# Fitting an antibody to a partly aromatic, partly charged surface

The site posed a mixed chemical problem. One helix displayed aromatic rings alongside acidic and basic side chains, then ran into a loop with exposed backbone. An antibody had to cover the greasy parts without burying polar groups unpartnered. The target was a polymerase beta nucleotidyltransferase domain-containing protein from Methanosarcinales, possibly just one domain of it. Every structure and binding outcome here was computed, and none was measured.

Target sequence: MISKNDKLLILKYAKKYKLTRVILFGSSSERTDANDIDIGVIGLAPESFFDFCWELYRDLSKPLDVIDLSKDCLFNKLVKRDGVVLYG

Starting antibody Fv: VH: QVQLVESGGGVVQPGRSLRLSCAASGFTLRNFAMHWVRQAPGKGLEWVAVMLVRQGLIDYVDSVKGRFTISRDNSKNTLYLQMNRLRAEDTAVYYCARRGRTPRYSDDEDNDYYMEVWGQGTTVTVSS VL: DIQMTQSPSSLSASVGDRVTITCRASQGIGIYVGWYQQKPGKAPKRLIYAADKLDSGVPSRFSGSGSGTEFTLTISSVQPEDFVTYYCLQDYSKPWTFGGGTKVEIK

A model of the two together, with the target as the first chain:
Amino acid sequence: MISKNDKLLILKYAKKYKLTRVILFGSSSERTDANDIDIGVIGLAPESFFDFCWELYRDLSKPLDVIDLSKDCLFNKLVKRDGVVLYG
Amino acid sequence: QVQLVESGGGVVQPGRSLRLSCAASGFTLRNFAMHWVRQAPGKGLEWVAVMLVRQGLIDYVDSVKGRFTISRDNSKNTLYLQMNRLRAEDTAVYYCARRGRTPRYSDDEDNDYYMEVWGQGTTVTVSS
Amino acid sequence: DIQMTQSPSSLSASVGDRVTITCRASQGIGIYVGWYQQKPGKAPKRLIYAADKLDSGVPSRFSGSGSGTEFTLTISSVQPEDFVTYYCLQDYSKPWTFGGGTKVEIK
């Protein structure tokens, strides 16, 4: 699980970048002591990817890992099925 | 102990190339935003390049785009700056920096992720 | 690009003086300002992050304030080791830009 304040920051940037969905996955979806924050995103414009990652890296309490869930592959299907929806 | 050590600077003629190295110890490079920042003699600081975290998202200051390439070797925990087609105005001390984070809601003053780390710099002189 | 206008470019002070250095951003940047000290021949060292948060190991005589477009670094009682150069840096968006610097000189 991630902190309340980190969740609020992710929601802020999800709205700013007009994302369709944000899903928390990996160890951060299950534990508050995880070493990083893993999110999958849907609806992030390719040209905005750098700025989105920078703003969250800057503001979050832990290192961020972002994946694009728009591709239909097995890993992304598992994240969509098993992850914790934070937005959308 | 967290440390960054730059190397590879030197004196070169315009049009030549240099590759700078930044060896990191005490932390894993790919977990942090890594920057190159330069300072011309007697001048202020200028950001040059960044590589963000694990995805390796990259950007450069406009004056070096197409000439400089930032890269990372995770097995050596080393950041690089390949500098091609060097110009006199590229003359500077080049710093490698792990830029600190500015979290809005954390009170943990001892959190290693907030700590900013700079190397000692390596000098590049471009002159004929 | 966000310009950071730092003033003054230099100032003279005596040991024990209160010193104030200002940076103005060309657009609103929230709290995303750091303040850096640089001694001759050395790398910059961050003193303040997020406009007003003191970095670890930095003496409490240093403080920062401001938000939006106006930011201030204050040294409450200047010590002999503080007569060096200071820079602000905006962390809001690329390209990340430094102020022009302020050299603090002994009177």
């Amino acid at each position: 699980m991630i902190s309340k304040n980190d969740k609020l920051l992710i929601l802020k940037y999800a709205k700013k970048y007009k994302l369709t969905r944000v899903i928390l996955f990996g160890s951060s979806s299950e534990r508050t002591d995880a070493n990083d924050i893993d999110i999958g995103v849907i609806g992030l414009a390719p040209e905005s990817f750098f700025d989105f990652c920078w703003e969250l890296y800057r503001d979050l309490s832990k290192p961020l890992d972002v994946i694009d869930l728009s591709k239909d592959c097995l890993f992304n299907k598992l994240v969509k099925r098993d992850g914790v929806v934070l937005y959308g | 102990q967290v440390q960054l050590v730059e190397s590879g600077g030197g004196v070169v003629q315009p049009g030549r190339s240099l590759r700078l190295s930044c060896a990191a110890s005490g932390f894993t490079l790919r977990n942090f935003a890594m920057h190159w920042v330069r300072q011309a003699p007697g001048k202020g600081l200028e950001w040059v390049a960044v590589m963000l975290v694990r995805q390796g998202l990259i950007d450069y200051v406009d004056s070096v785009k197409g000439r400089f390439t930032i890269s990372r070797d995770n097995s050596k925990n080393t950041l690089y700056l390949q500098m091609n087609r060097l110009r006199a105005e590229d003359t500077a001390v080049y710093y490698c920096a792990r830029r600190g984070r500015t979290p809005r809601y954390s009170d943990d003053e001892d959190n290693d992720y907030y700590m900013e780390v700079w190397g000692q710099g390596t000098t590049v002189t471009v002159s004929s | 690009d966000i310009q950071m206008t730092q003033s003054p470019s230099s100032l003279s002070a005596s040991v024990g003086d209160r010193v104030t250095i200002t940076c103005r951003a060309s657009q609103g940047i929230g709290i995303y300002v750091g303040w850096y000290q640089q001694k001759p021949g050395k790398a910059p060292k961050r003193l303040i992050y997020a406009a007003d948060k003191l970095d670890s190991g930095v003496p409490s005589r240093f403080s920062g304030s401001g938000s939006g477009t106006e930011f201030t670094l204050t040294i409450s009682s200047v010590q002999p080791e503080d007569f060096v150069t200071y820079y602000c840096l905006q962390d809001y968006s690329k390209p990340w830009t430094f102020g022009g610097g302020t050299k603090v000189e002994i009177k």

Numbering runs sequentially along each chain. Antibody residues carry VH or VL, and residues without a chain label belong to the target. Each candidate was compared with its parent, the best design up to that point.

## VH tyrosine 105 to glycine

VH Tyr105, in CDR-H3, lay against the target's Asn5 and Leu9. The modeled complex suggested that changing it to glycine left binding about the same, so the parent stood. Glycine only grazed Asn5, implying that the ring had contributed little.

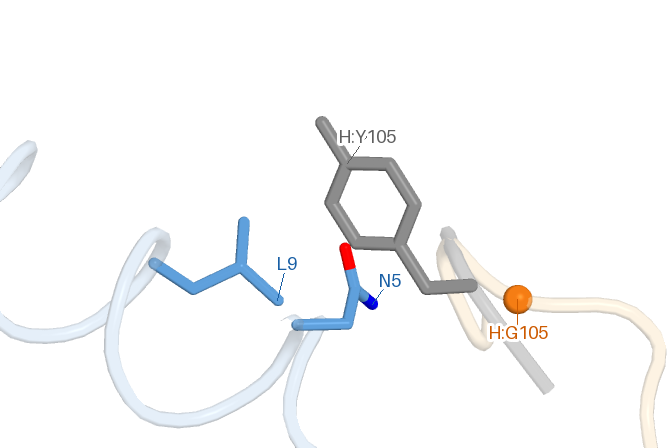
VH tyrosine 105 to glycine near Asn5 and Leu9, with the old side chain gray, the new residue orange and the target's residues blue. In every panel, a dashed line is a polar contact in that particular model; some don't hold up in repeat predictions, and the text doesn't count them.

## VL lysine 94 to arginine

VL Lys94, in CDR-L3, rested on Phe50. With arginine there, the antibody was expected to bind more tightly, and this candidate became the parent. Arginine kept Phe50 and added a salt bridge to Asp51, which lysine had not made in this setting. That charge pair was the likely gain, though backbone hydrogen bonds also changed elsewhere.

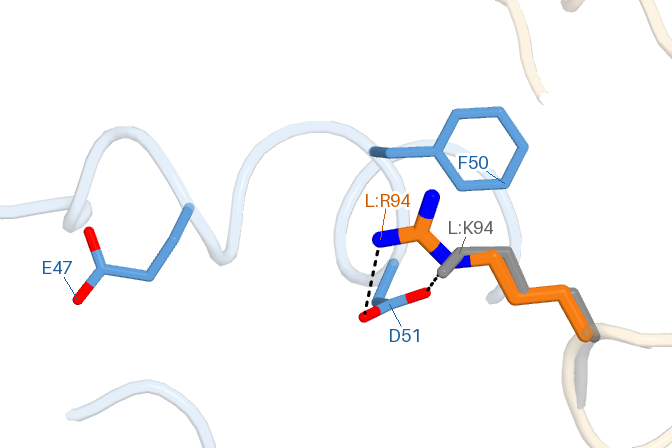
VL lysine 94 to arginine, with Glu47, Phe50 and Asp51.

## VH asparagine 31 to histidine, leucine 57 to arginine and tyrosine 114 to asparagine; VL tryptophan 96 to alanine

VH Asn31 touched Pro63, VH Leu57 covered Phe49, Phe50 and Cys53, VH Tyr114 brushed Ser61, and VL Trp96 met Phe50 and Trp54. Against the parent, predicted binding was far worse, and the candidate was dropped.

The pose shifted. VH Arg57 hydrogen-bonded to the Val66 backbone but left Phe50, VH His31 made only glancing contacts, and VH Asn114 and VL Ala96 made no lasting ones. The salt bridge from VH Arg54 to Asp36 also broke. Uncovering the aromatic patch probably hurt, but no mutation was tested alone.

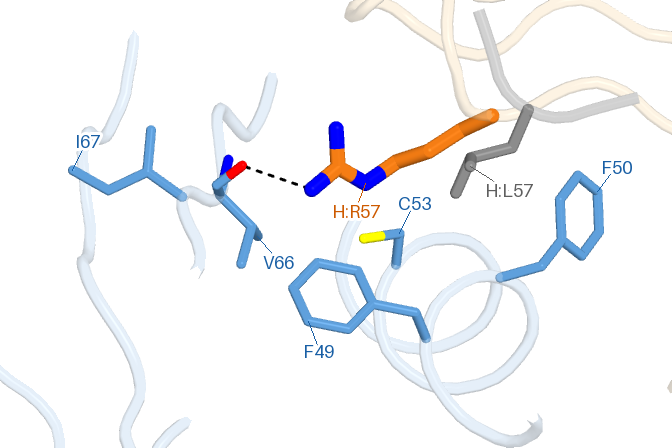
VH leucine 57 to arginine, with Phe49, Phe50, Cys53, Val66 and Ile67.

## VL arginine 94 to leucine

VL Arg94 bridged to Asp51 while lying on Phe50. When leucine was introduced, predicted binding declined sharply, and arginine stayed. Leucine still touched Phe50 but offered the carboxylate nothing, and VL Tyr32 and VL Trp96 lost packing too. Hydrophobic contact alone seemed insufficient here.

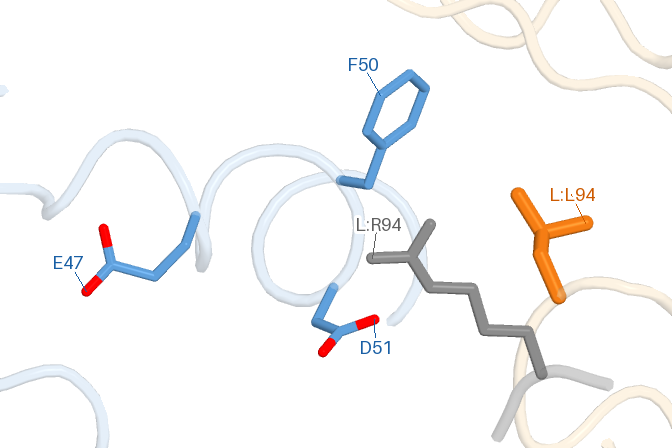
VL arginine 94 to leucine, with Glu47, Phe50 and Asp51.

## VL arginine 94 to tyrosine

Tyrosine next replaced the same arginine, the partner of Phe50 and Asp51. With it in place, the antibody plausibly bound worse in the model, so the parent was retained. The ring reached both Phe50 and Trp54, but that apparently could not repay the missing salt bridge and the contacts lost elsewhere.

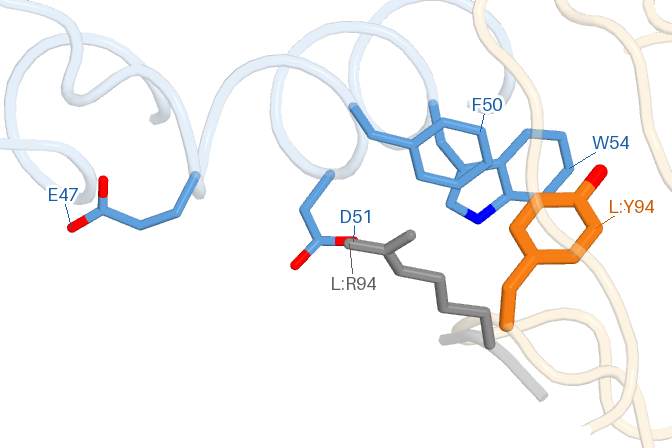
VL arginine 94 to tyrosine, with Glu47, Phe50, Asp51 and Trp54.

## VH valine 53 to asparagine

VH Val53, in CDR-H2, leaned on Tyr57. The model suggested that asparagine made no real difference to binding, and valine stayed. The amide kept Tyr57 and hydrogen-bonded to the Leu64 backbone, perhaps just recovering the cost of shedding its water.

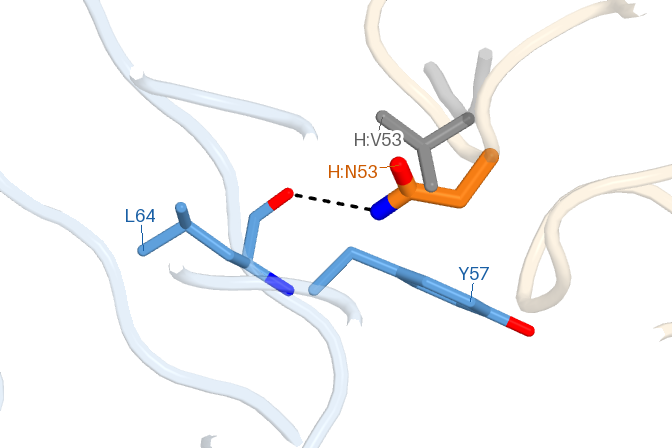
VH valine 53 to asparagine, with Tyr57 and Leu64.

## VH arginine 99 to histidine

VH Arg99, in CDR-H3, hydrogen-bonded to Tyr57 through its own backbone. With histidine, the antibody was expected to bind about as tightly, and the parent was unchanged. Histidine added contact with Trp54 and kept the bond, which presumably needed no particular side chain.

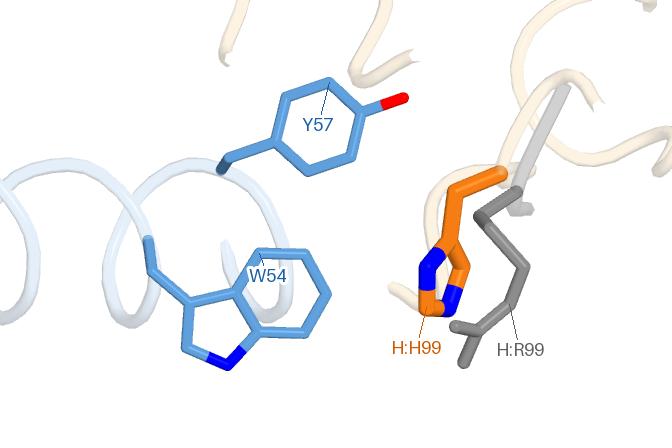
VH arginine 99 to histidine, with Trp54 and Tyr57.

## VL tyrosine 32 to leucine

VL Tyr32, in CDR-L1, lay across Arg58 and Asp59 and hydrogen-bonded to the latter. Leucine came out worse than the parent in predicted binding and was not kept. It touched only Arg58, and a new salt bridge from VH Arg104 to Asp59 did not compensate. A broad ring probably covered this pair better than a short branched chain.

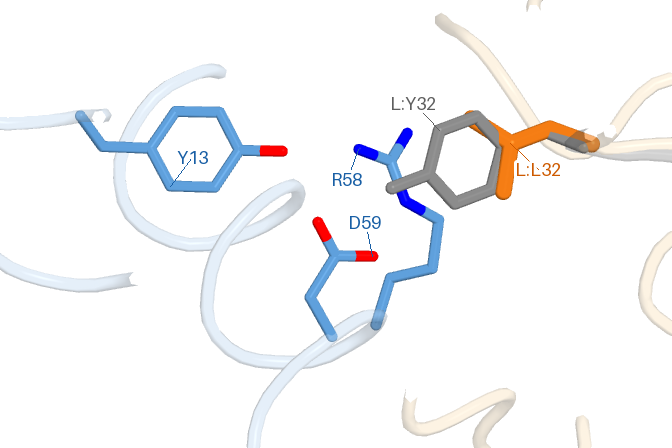
VL tyrosine 32 to leucine, with Tyr13, Arg58 and Asp59.

## VH arginine 101 to leucine

VH Arg101, in CDR-H3, sat against Tyr57, Lys62 and Pro63 and hydrogen-bonded to the backbone of Leu60 and Lys62. When leucine went in, predicted binding improved, making this the new parent. Leucine kept the packing without those hydrogen bonds. A compact, uncharged side chain may have suited the tyrosine and proline rings better, while sparing a positive charge beside Lys62.

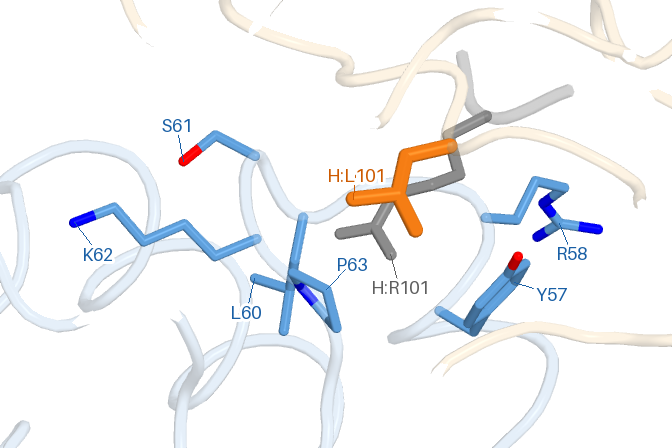
VH arginine 101 to leucine, with Tyr57, Arg58, Leu60, Ser61, Lys62 and Pro63.

## VH arginine 104 to lysine

VH Arg104 touched Leu9 and Asp59, shared a backbone hydrogen bond with Asp59, and sat near the like charge of Lys12. With lysine, modeled binding was plausibly the same, and arginine remained. All those contacts persisted, as did any repulsion from Lys12, which likely explained the tie.

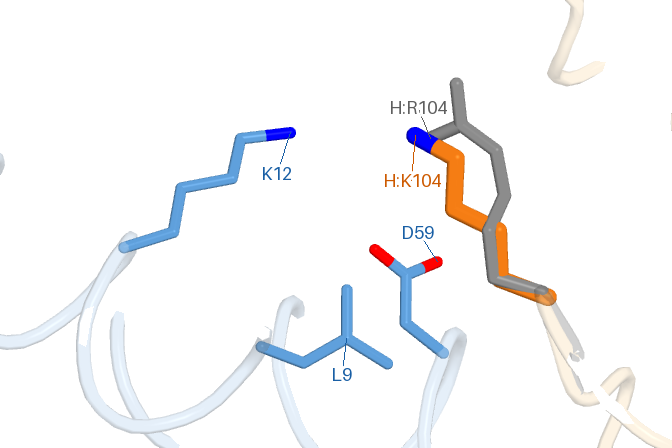
VH arginine 104 to lysine, with Leu9, Lys12 and Asp59.

## VH isoleucine 58 to lysine, threonine 102 to asparagine and tyrosine 113 to leucine; VL proline 95 to arginine

VH Ile58 skimmed Phe50, VH Thr102 hydrogen-bonded to the Arg58 backbone, VH Tyr113 rested on Pro63, and VL Pro95 had no persistent target contact. The modeled complex suggested that these mutations together tightened binding, and all were carried forward.

VH Asn102 kept the Arg58 bond, settled against Asp59 and paired backbone to backbone with Leu60. VH Lys58 and VH Leu113 touched the target only lightly, and VL Arg95 stayed clear. Nearby, VH Arg99 engaged Arg58 and VH Leu101 reached Ser61, although some packing on Phe50 and Trp54 was lost. A closer fit of CDR-H3 to the helix end was a reasonable explanation, but no single mutation could be credited.

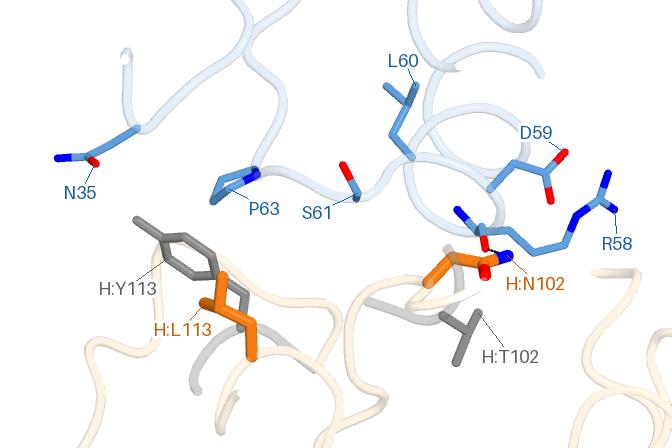
VH threonine 102 to asparagine and tyrosine 113 to leucine, with Asn35, Arg58, Asp59, Leu60, Ser61 and Pro63.

## VH arginine 99 to alanine and leucine 101 to alanine; VL tyrosine 92 to lysine and arginine 94 to glutamine

VH Arg99 held Tyr57 and Arg58, and VH Leu101 nestled among Tyr57, Ser61, Lys62 and Pro63. The VL Tyr92 backbone bonded to Trp54 and Arg58, while VL Arg94 spanned Phe50, Trp54 and Asp51. With these mutations, the antibody was expected to bind much less tightly, and the parent stood.

VH Ala99 and VL Lys92 preserved the bonds made by their own backbones, but VH Ala99 lost Arg58 and VH Ala101 hardly reached the target. VL Gln94 offered Asp51 only a neutral hydrogen bond. Lost packing and lost charge pairing could both have contributed.

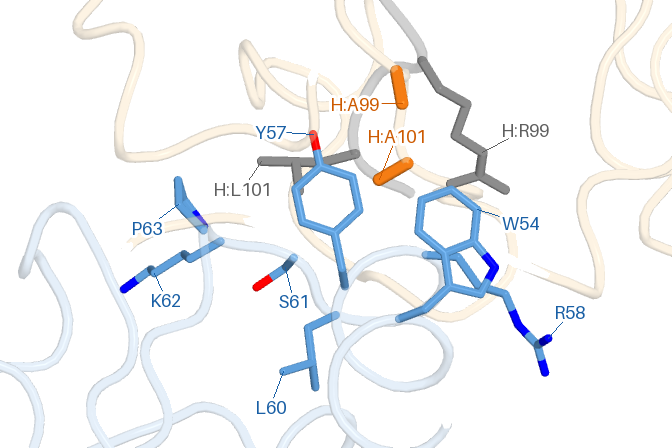
VH leucine 101 to alanine and arginine 99 to alanine, with Trp54, Tyr57, Arg58 and Leu60 through Pro63.

## VH alanine 33 to leucine

VH Ala33, in CDR-H1, touched Tyr57 and hydrogen-bonded to it through its backbone. Relative to the parent, leucine was predicted to bind worse, so alanine stayed. Leucine reached Trp54 as well as Tyr57, but the backbone bonds to Tyr57 from both VH 33 and VH Arg99 disappeared. The extra bulk probably crowded the tyrosine out of position.

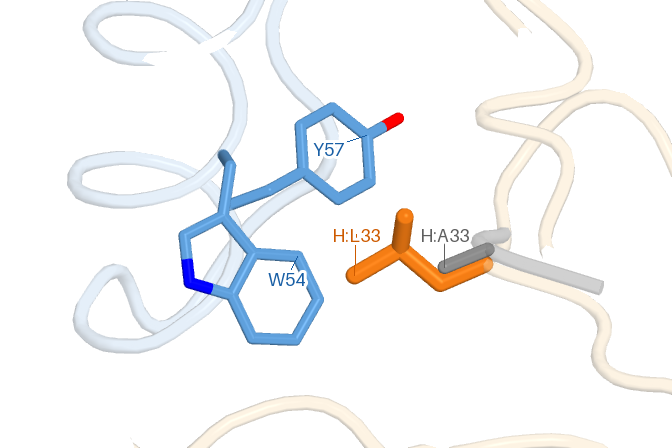
VH alanine 33 to leucine, with Trp54 and Tyr57.

## VH alanine 33 to phenylalanine, arginine 54 to tyrosine and leucine 101 to phenylalanine; VL arginine 94 to asparagine

VH Ala33 and VH Leu101 both contacted Tyr57, VH Arg54 paired with Asp36 beside Asp65, and VL Arg94 paired with Asp51. When these mutations were introduced, computed binding fell steeply, and none was kept.

Both phenylalanines touched more of the target, but VH Phe33 lost the backbone bond to Tyr57. VH Tyr54 and VL Asn94 gave up their salt bridges, and a new one from VH Arg30 to Asp65 did not rescue the candidate. Broader contact seemed a poor trade for these polar interactions, though the blame could not be divided.

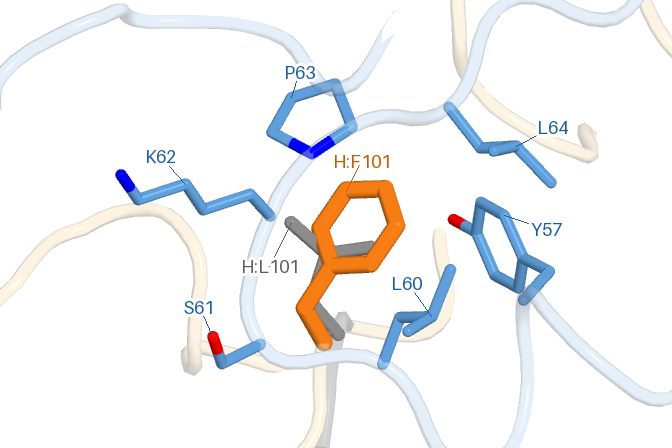
VH leucine 101 to phenylalanine, with Tyr57 and Leu60 through Leu64.

## VL tyrosine 32 to tryptophan

VL Tyr32 still covered Arg58 and Asp59, with its hydrogen bond to Asp59. With tryptophan, the antibody plausibly bound the same in the model, and tyrosine was retained. The indole covered both residues without that bond. Taken with the leucine result, this suggested that aromatic coverage mattered more than the hydroxyl.

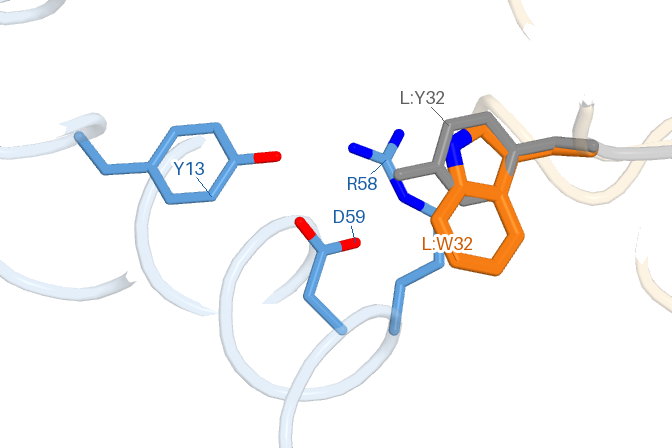
VL tyrosine 32 to tryptophan, with Tyr13, Arg58 and Asp59.

## VL arginine 94 to lysine

VL Arg94 lay on Phe50 and Trp54 and bridged to Asp51. The modeled complex suggested that returning to lysine left binding essentially unchanged, so arginine stayed. Unlike in the starting antibody, lysine now formed the salt bridge and touched both rings. Either basic residue apparently served, provided it reached Asp51.

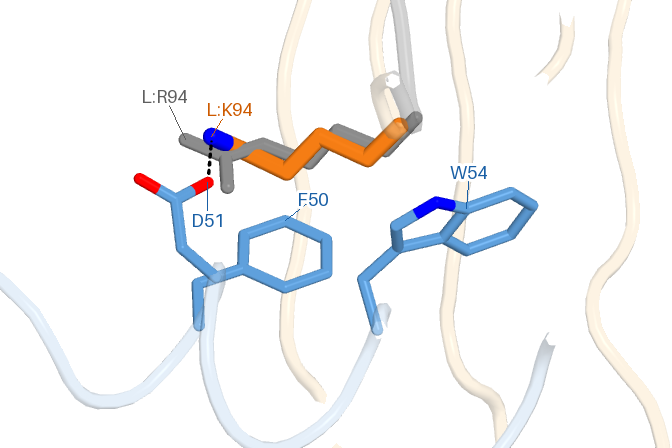
VL arginine 94 to lysine, with Phe50, Asp51 and Trp54.

## VH alanine 33 to glycine, leucine 57 to phenylalanine and leucine 113 to glutamine; VL tyrosine 92 to glycine

VH Ala33 touched Tyr57, VH Leu57 covered Phe49, Phe50 and Cys53, VH Leu113 grazed Ser61, and the VL Tyr92 backbone bonded to Trp54 and Arg58. With these mutations, the antibody was expected to bind less tightly, and the parent stood.

Both glycines kept their backbone bonds, although VH Gly33 lost its packing against Tyr57. VH Phe57 had the same partners as leucine, VH Gln113 stayed peripheral, and VH Asn102 swapped its Arg58 backbone bond for one to Asp59. These modest changes did not clearly explain the decline, though glycine may have loosened the loops.

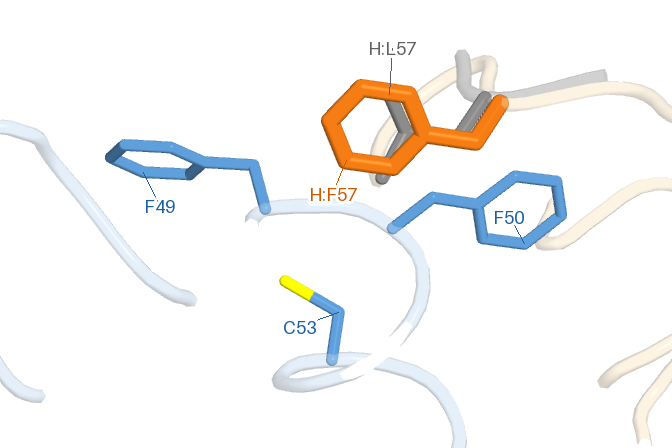
VH leucine 57 to phenylalanine, with Phe49, Phe50 and Cys53.

## The resulting antibody

The best design carried VH Lys58, Leu101, Asn102 and Leu113, together with VL Arg94 and Arg95. It was predicted to bind far better than the start, and its interface was modeled with confidence.

Final sequence: VH: QVQLVESGGGVVQPGRSLRLSCAASGFTLRNFAMHWVRQAPGKGLEWVAVMLVRQGLKDYVDSVKGRFTISRDNSKNTLYLQMNRLRAEDTAVYYCARRGLNPRYSDDEDNDLYMEVWGQGTTVTVSS VL: DIQMTQSPSSLSASVGDRVTITCRASQGIGIYVGWYQQKPGKAPKRLIYAADKLDSGVPSRFSGSGSGTEFTLTISSVQPEDFVTYYCLQDYSRRWTFGGGTKVEIK

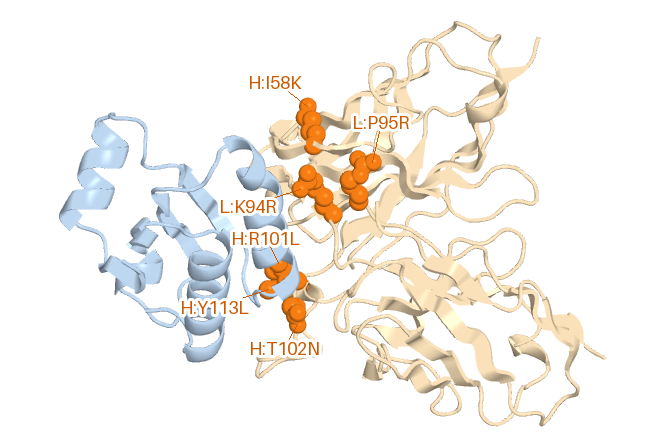
The whole final complex, with the target pale blue, the antibody pale orange and side chains that differ from the start as orange spheres.

## What this target wanted

The predictions favored nonpolar cover over Phe49, Phe50, Cys53 and Trp54, supplied by VH Leu52 and VH Leu57, with a basic side chain at VL 94 reaching Asp51. Around Tyr57, they favored a small residue at VH 33, intact backbone bonds from VH 33 and VH 99, and leucine over arginine at VH 101. Arg58 and Asp59 were best covered by an aromatic ring at VL 32. VH Asn102 at the helix end and VH Arg54 at Asp36 also carried the modeled interface, though neither position was tested alone, while VH 53, 104 and 105 tolerated the changes tried.

The models argued against neutralizing VL 94, crowding VH 33 or shrinking VL 32 to leucine, and less directly against uncovering Phe50 and Trp54. Extra contact was not favored when it cost a salt bridge or the backbone bonds to Tyr57.